# A helical minibinder against a galactitol-specific EIIA protein

The site on this target, the bacterial galactitol-specific EIIA component of the phosphoenolpyruvate-dependent sugar phosphotransferase system, posed a problem of mixed chemistry. Methionine, leucine and isoleucine side chains lay among polar groups, some on helices and others on loops. A partner had to cover the nonpolar surface while compensating the polar groups it took away from water.

Target sequence: MQAEKEEPLFVEDTVYISSKTTAEEVIKEISDKLLEKGLVKPEFYENVIGREKDYPTGIDLGVVNKDLPNIAIPHTEGEFVNVRRVIPVHLENPVTFKNMIDPSSSMEVRFLFIILNNDPEGQSNILAQIMNFCTTISANDLGTFFKSTDTKAIYQFLNRSFADQDM

Starting sequence of the 75-residue minibinder: MSERSRRLRLLLYSLAANLIIDIEFVRRMAGLASPDPRVRREARRALAGLEDPEARQVFREADAFADDVVARLER

Predicted structure:
């Protein structure tokens, strides 16, 4: 059996900028684009939103550095996705998500990593890589990254930064 | 344990627990970051004794990762 080439975690064509103002609208917009590309199943949107309600994914990066914006990592079960990929989304407007560690509180989020993972054993690796990115890159470089609206630049920075992590 | 370290651990444990859809696992992982050391010890003992090898692996990887992240940020 030939060894399979590992699929890239980021693809330039699936880096997005959104001007929507609610989590439901942003996730719907991106879900429709992912469905059109065949990357997710038709049930993806409703399952991501349902999971977000039950297990919120808002992350307060202020615990890492006070000047960083908050992010979220919306995702759902692997049965609703067709690939292993992380979908970066720059949010032009603040979007409210509930706090992962305290769902009674909310936060304004400026960036999403929507996680597509059809390999259950790979999920912990993806989450660790995201947190390593957020905790090892300087706050100045991260802040500049989170403000970027250049999808090619977003892709290149993420692809390089995640490739530098030792697996 | 400082409050910042406790919150960071809570975040990292909660993130890892998202891999297992089991409310008791989520509760035990959050207990690792309790301000009460008795709760932290009980949670650690319960998680170390899990029979499900996948859940045990998630716990051990998350615990090691949290130690690494907290150590880096406390320097």
């Amino acid at each position: 059996m030939q060894a399979e080439k590992e699929e890239p975690l980021f693809v330039e064509d699936t880096v997005y900028i959104s001007s929507k103002t609610t989590a439901e609208e942003v996730i719907k917009e991106i879900s429709d684009k992912l469905l059109e590309k065949g990357l997710v199943k038709p049930e993806f949107y409703e399952n991501v939103i349902g999971r977000e309600k039950d297990y919120p994914t808002g992350i307060d990066l202020g615990v890492v550095n006070k000047d960083l914006p908050n992010i979220a990592i919306p995702h759902t079960e692997g049965e609703f996705v067709n690939v292993r990929r992380v979908i970066p989304v720059h949010l032009e407007n603040p979007v409210t998500f509930k706090n992962m560690i305290d769902p009674s509180s909310s936060m304004e989020v400026r960036f999403l990593f929507i996680i597509l993972n059809n390999d259950p054993e790979g999920q912990s690796n993806i989450l660790a890589q995201i947190m390593n990115f957020c905790t090892t890159i300087s706050a100045n470089d991260l802040g500049t990254f989170f403000k970027s609206t250049d999808t090619k630049a977003i892709y290149q920075f993420l692809n390089r930064s995640f490739a530098d992590q030792d697996m | 344990m400082s409050e910042r370290s406790r919150r960071l651990r809570l975040l990292l444990y909660s993130l890892a627990a998202n891999l297992i859809i089991d409310i008791e696992f989520v509760r035990r992982m959050a207990g690792l970051a309790s301000p009460d050391p008795r709760v932290r010890r009980e949670a650690r003992r319960a998680l170390a004794g899990l029979e499900d090898p996948e859940a045990r692996q998630v716990f051990r990887e998350a615990d090691a990762f949290a130690d690494d992240v907290v150590a880096r940020l406390e320097r």

All structures and effects described here were predicted by a structural model and remain unverified by experiment.

At the start, binder helix 1 lay across target I59, M100, I101, L127 and M131, while binder helix 4 met target A128, N132 and T135. Each design was compared with the template, meaning the best design up to that point.

## The nonpolar centre and its rim

Variant L11→V + F65→M showed a loss in predicted affinity. In the template, binder L11 had rested on target I59 and I101, and binder F65 on target A128, M131 and N132. The variant could not be placed reliably, so its contacts were unknown. Shortening one side chain and removing the other's ring may have left nonpolar surface uncovered. Neither mutation was kept.

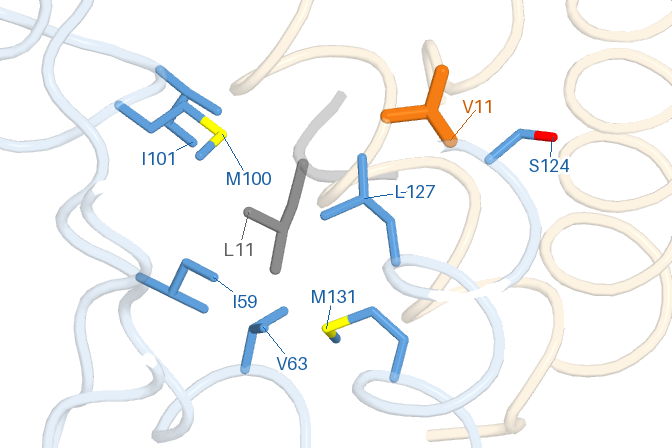
L11→V, overlaid on the template's pose near target I59 and I101, with the old side chain gray, the new one orange and target residues blue. These views use one predicted model apiece and draw its polar contacts as dashes; the text counts only contacts that most of the models share.

With L15→F + N18→Q, the modelled complex seemed about as tightly bound, and the template stood. The ring at binder position 15 kept target L127 and M131 but exchanged I73 and M100 for I59 and I130. Binder Q18 stayed against target H75 and reached M100, losing a backbone hydrogen bond to R51. Gains and losses may have cancelled.

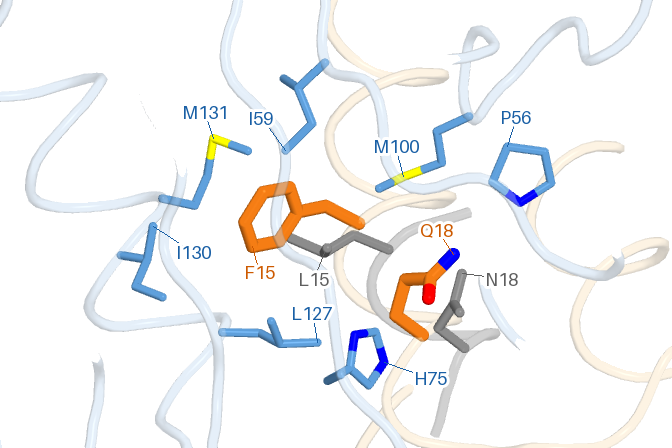
L15→F + N18→Q among target I59, H75, M100, L127 and M131.

Where Q57→R was made, predicted affinity was preserved. Binder Q57 on helix 4 had lacked a lasting partner, whereas arginine hydrogen-bonded to target S124. A bond at the rim competes with water, which may explain why it added so little. The mutation was set aside.

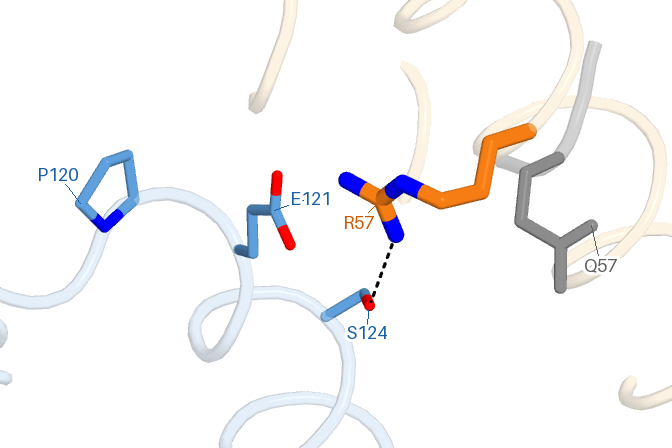
Q57→R beside target P120, E121 and S124.

## The loop and the flanking helices

Variant I21→P brought a gain in predicted affinity and became the template. Binder I21, in the loop after helix 1, had leaned on target R51 and E77. Proline instead lay against target Y55 and made a backbone hydrogen bond to it, while the backbone of binder L19 gained a bond to target R51. Because its ring restricts the backbone, proline probably held the loop in a shape suited to these contacts.

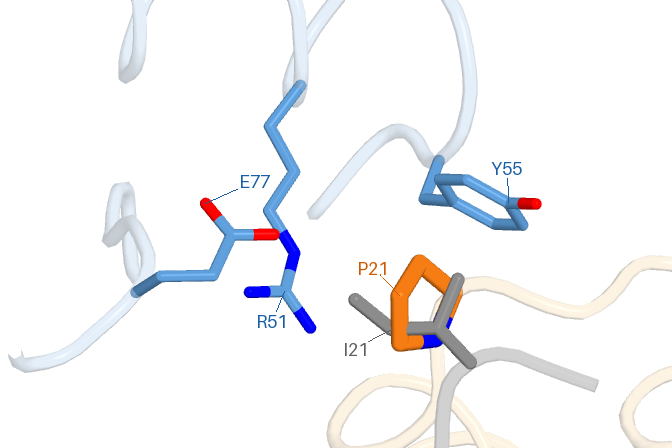
I21→P with target R51, Y55 and E77.

With L11→F + R72→T, the modelled complex seemed far more loosely bound, and both mutations were dropped. Binder L11 had touched target I59, and binder R72 had hydrogen-bonded to target N132. No dependable binding geometry emerged for the variant. The ring may have crowded the centre, or threonine may have been too short to replace arginine.

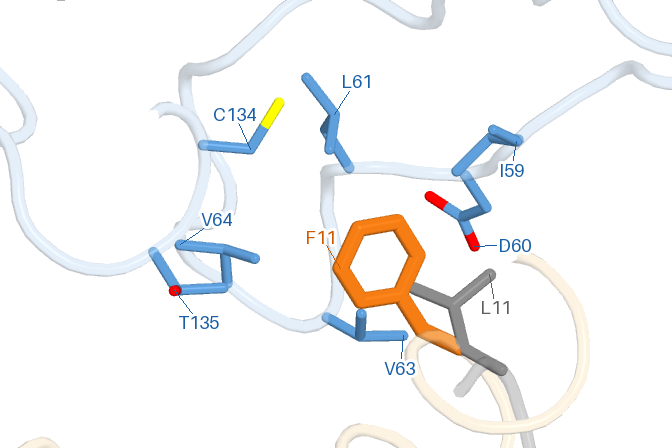
L11→F near target I59, V63 and T135.

Where L12→R + V26→K was made, predicted affinity fell steeply, leaving the template unchanged. Binder R12 still lay on target M131, as leucine had, but brought a charge to a nonpolar contact. On helix 2, binder K26 traded valine's contact with target Y55 for a hydrogen bond to the backbone of target M100. Partly burying either charge could have been costly.

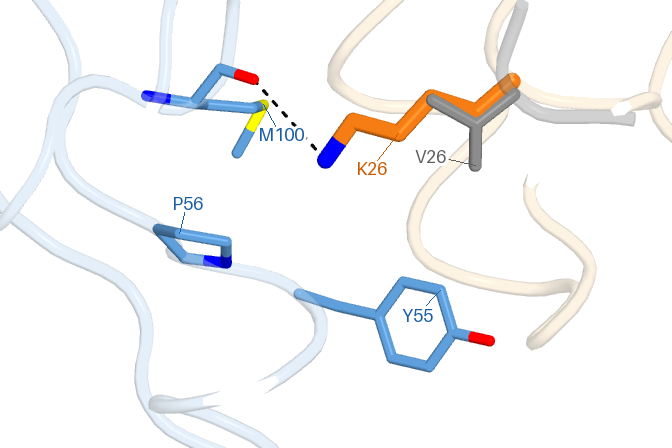
V26→K with target Y55, P56 and M100.

Variant P21→Y + R72→N suffered a large loss in predicted affinity and was discarded. It replaced both the proline that had met target Y55 and the arginine that had bonded to target N132. Its placement on the target was too uncertain to interpret, although a looser loop and a shorter reach from helix 4 were both plausible causes.

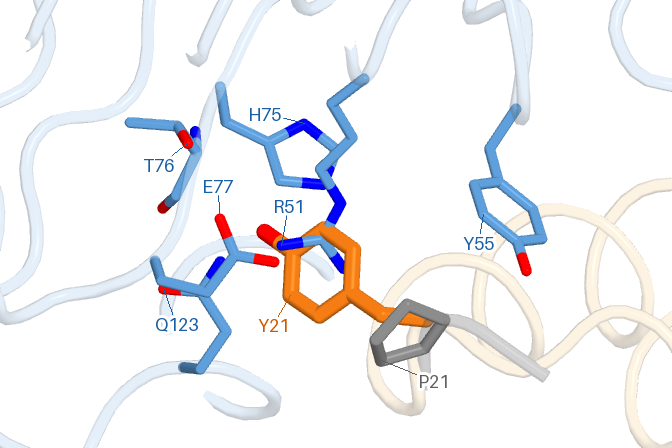
P21→Y, overlaid on the template's pose near target R51, Y55 and E77.

With E61→I, the modelled complex seemed more loosely bound, so glutamate stayed. Binder E61 on helix 4 had hydrogen-bonded to target S124, which isoleucine only grazed. The backbone bond from binder L19 to target R51 also disappeared. The serine hydroxyl was apparently better served from this position by a polar partner.

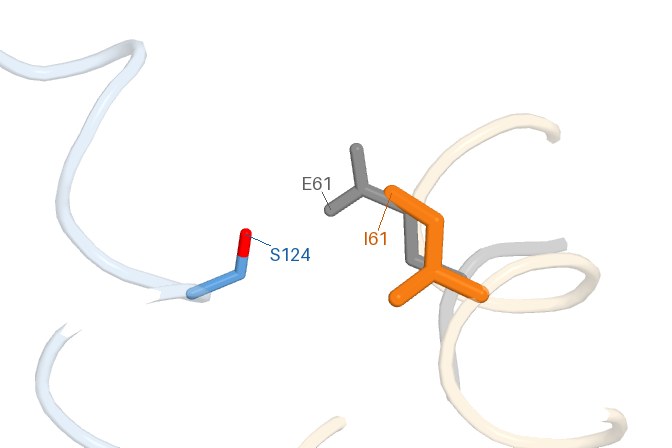
E61→I beside target S124.

## Helix 1 and its neighbours

Where L15→V + I23→P was made, predicted affinity climbed sharply, and both mutations entered the template. Binder V15 kept target M100, L127 and M131 and exchanged I73 for I59, while nearby binder L11 gained target I101 and M131. Binder P23 on helix 2 only brushed target Y55, as isoleucine had. The smaller valine may have let helix 1 settle, or proline may have steadied the start of helix 2, but neither was tested alone.

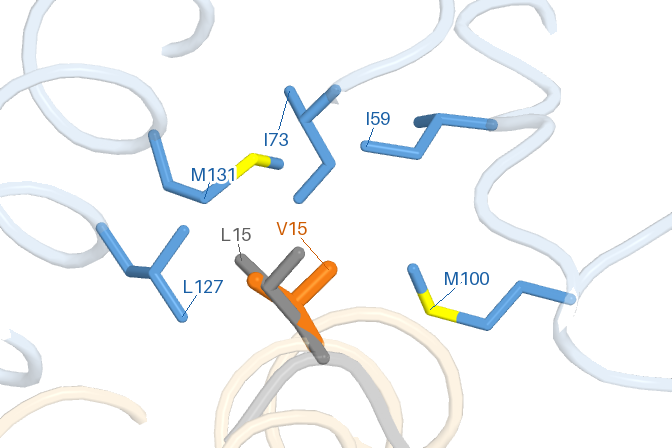
L15→V among target I59, I73, M100, L127 and M131.

Variant I20→V + R38→E showed essentially no change in predicted affinity and was not retained. Binder loop position 20 made only glancing contact near target R51 with either side chain. Position 38 on helix 3 had no steady partner before or after, which probably made the charge reversal tolerable.

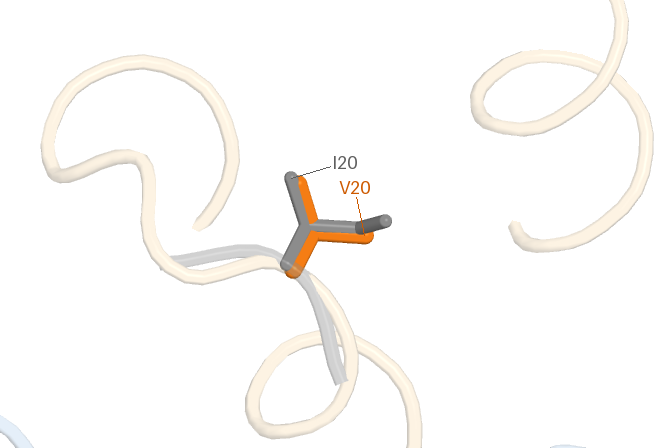
I20→V, with no target residue near enough to be drawn.

With L10→I, the modelled complex seemed far more loosely bound, and leucine was kept. Both isomers touched target I101, but binder L11 lost its own contact there. A new salt bridge between binder R7 and target D60 did not compensate. Isoleucine branches closer to the backbone, which may have disturbed the helix or its seating.

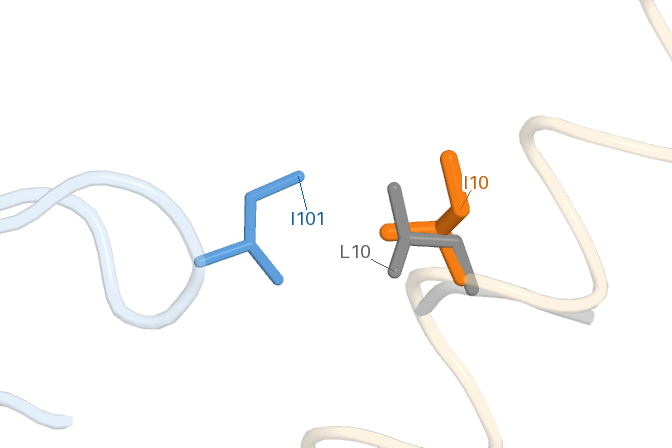
L10→I against target I101.

Where S14→T + A30→L was made, predicted affinity dropped sharply, and the template stood. Binder T14 added target I101 to serine's contact with M100. However, binder V15 lost target I59, and binder N18 lost target M100 and its bond to the backbone of P56. Binder position 30 had no lasting target contact in either form. Threonine's extra methyl may have propped up helix 1, though leucine could also have altered the binder's fold.

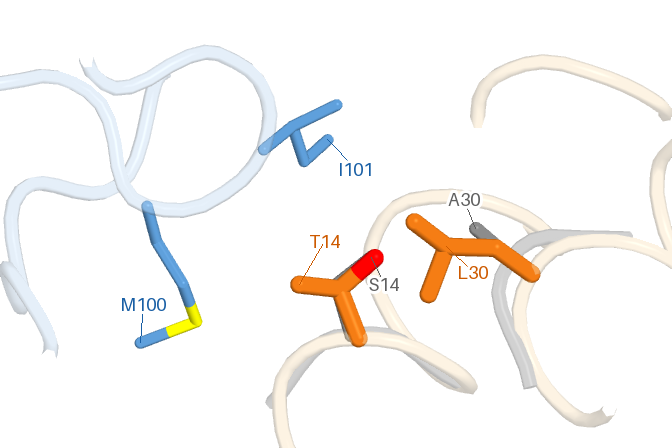
S14→T + A30→L, shown with target M100 and I101.

## Helix 4 and the turn out of helix 1

Variant V69→Y + R72→N gave a large loss in predicted affinity and was dropped. Binder Y69 kept valine's contact with target T135 and added hydrogen bonds to it, but binder N72 lost arginine's bonds to target N132 and T136. Binder S14, V15 and E61 also lost contacts. Every replacement of R72 had accompanied a large loss, suggesting that its reach mattered, although another mutation was always present.

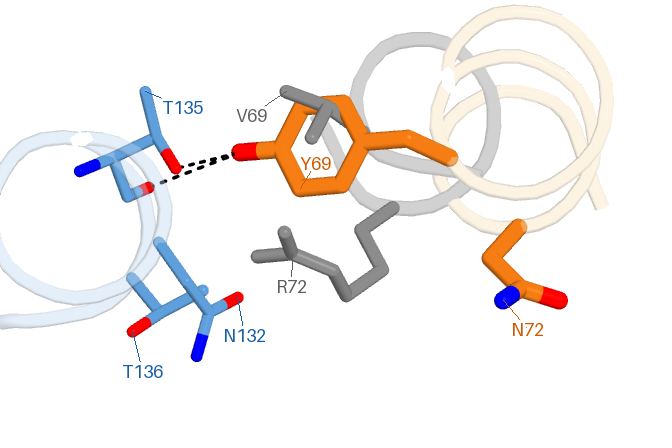
V69→Y + R72→N with target N132, T135 and T136.

With S14→G + P21→A, the modelled complex seemed more loosely bound, and neither mutation was kept. Glycine only skimmed target M100, where serine had rested. Alanine preserved proline's contacts with target Y55, yet binder L19 lost its bond to target R51, and binder L11 lost target I101 and M131. Both mutations allowed more backbone freedom, which may have loosened the fit.

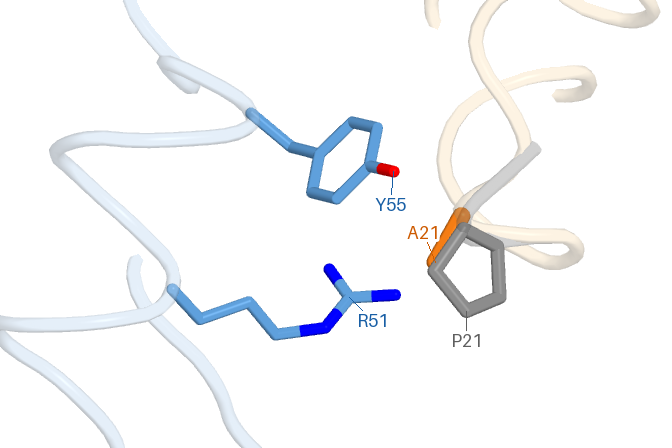
P21→A beside target R51 and Y55.

Where F65→W was made, predicted affinity held level, and phenylalanine remained in the template. Tryptophan still covered target A128 and M131 and hydrogen-bonded to N132, but binder R72 lost its bond to that asparagine. The larger ring seemed to fit while merely exchanging one bond for another.

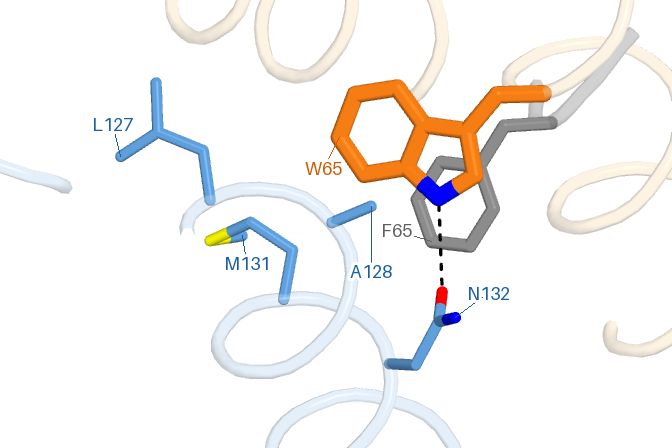
F65→W with target L127, A128, M131 and N132.

Variant L19→T + D68→R produced a gain in predicted affinity and became the template. Binder T19 kept target Q123 and L127 but gave up S124 and the backbone bond to R51. Binder position 68 had no steady partner before or after, although elsewhere on helix 4, F65 gained target M167 and L73 regained target T135. That helix may have sat better, but the contacts did not show which mutation was responsible.

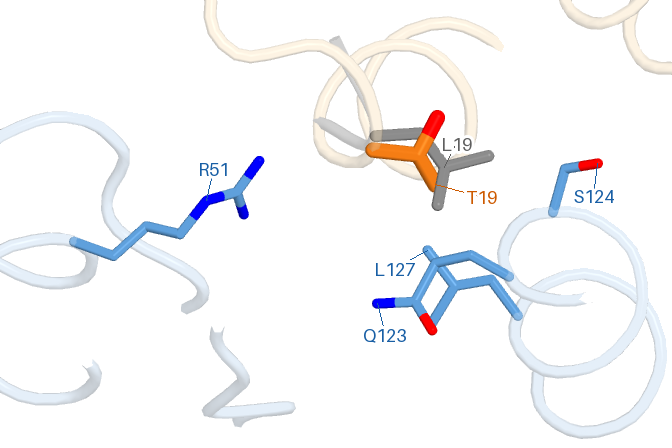
L19→T near target R51, Q123, S124 and L127.

With I20→W + V58→Y, the modelled complex seemed more loosely bound, and the pair was discarded. Binder W20 remained peripheral, while binder Y58 pressed on target S124, which valine had scarcely reached. Binder E61 lost its bond to that serine, and binder D22 and V26 lost target Y55. The added bulk may have displaced more useful contacts.

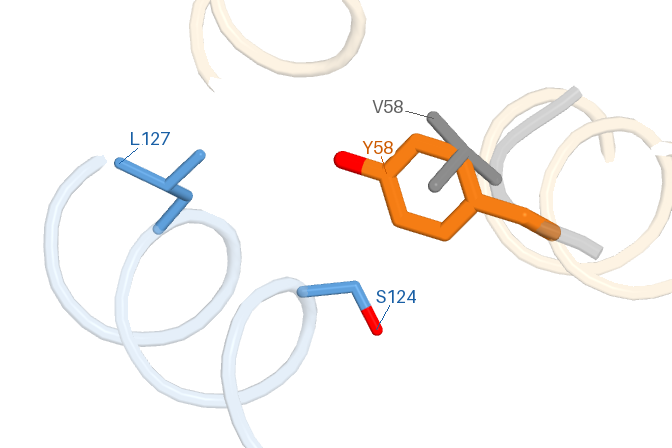
V58→Y beside target S124 and L127.

## The interface as a whole

The best design carried L15→V + L19→T + I21→P + I23→P + D68→R. Its interface was modelled with confidence, and it was predicted to bind far better than the starting design.

Final sequence: MSERSRRLRLLLYSVAANTIPDPEFVRRMAGLASPDPRVRREARRALAGLEDPEARQVFREADAFADRVVARLER

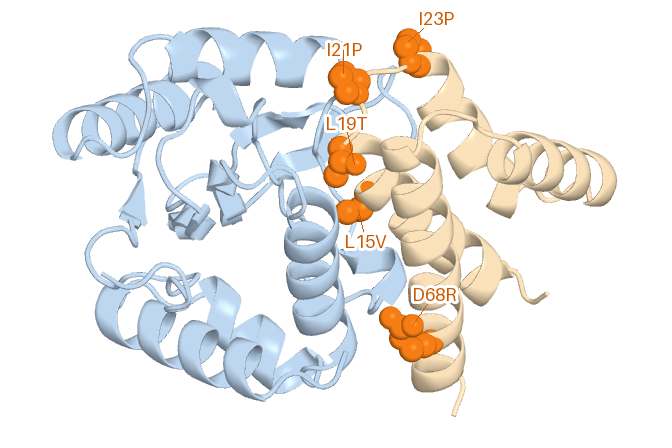
The final complex, with the target pale blue, the binder pale orange and side chains that differ from the start as orange spheres.

The predictions favored an aliphatic face on binder helix 1, with leucines at 10, 11 and 12 and valine at 15 covering target I59, M100, I101, L127 and M131. Compact polar residues at binder positions 14, 18 and 19 bordered that face. In the binder loop they favored proline at 21 against target Y55, supported by binder D22 and V26. On helix 4 they favored glutamate at 61 for target S124, an aromatic ring at 65 over target M131, and arginine at 72 reaching target N132, T135 and T136.

Single mutations argued against isoleucine at binder positions 10 and 61. Paired mutations argued, less directly, against charges at 12 and 26, resizing 11 or 14, replacing P21, shortening R72, and large rings at 20 and 58. An added hydrogen bond or salt bridge did not guarantee higher predicted affinity, particularly when existing contacts were lost along the way.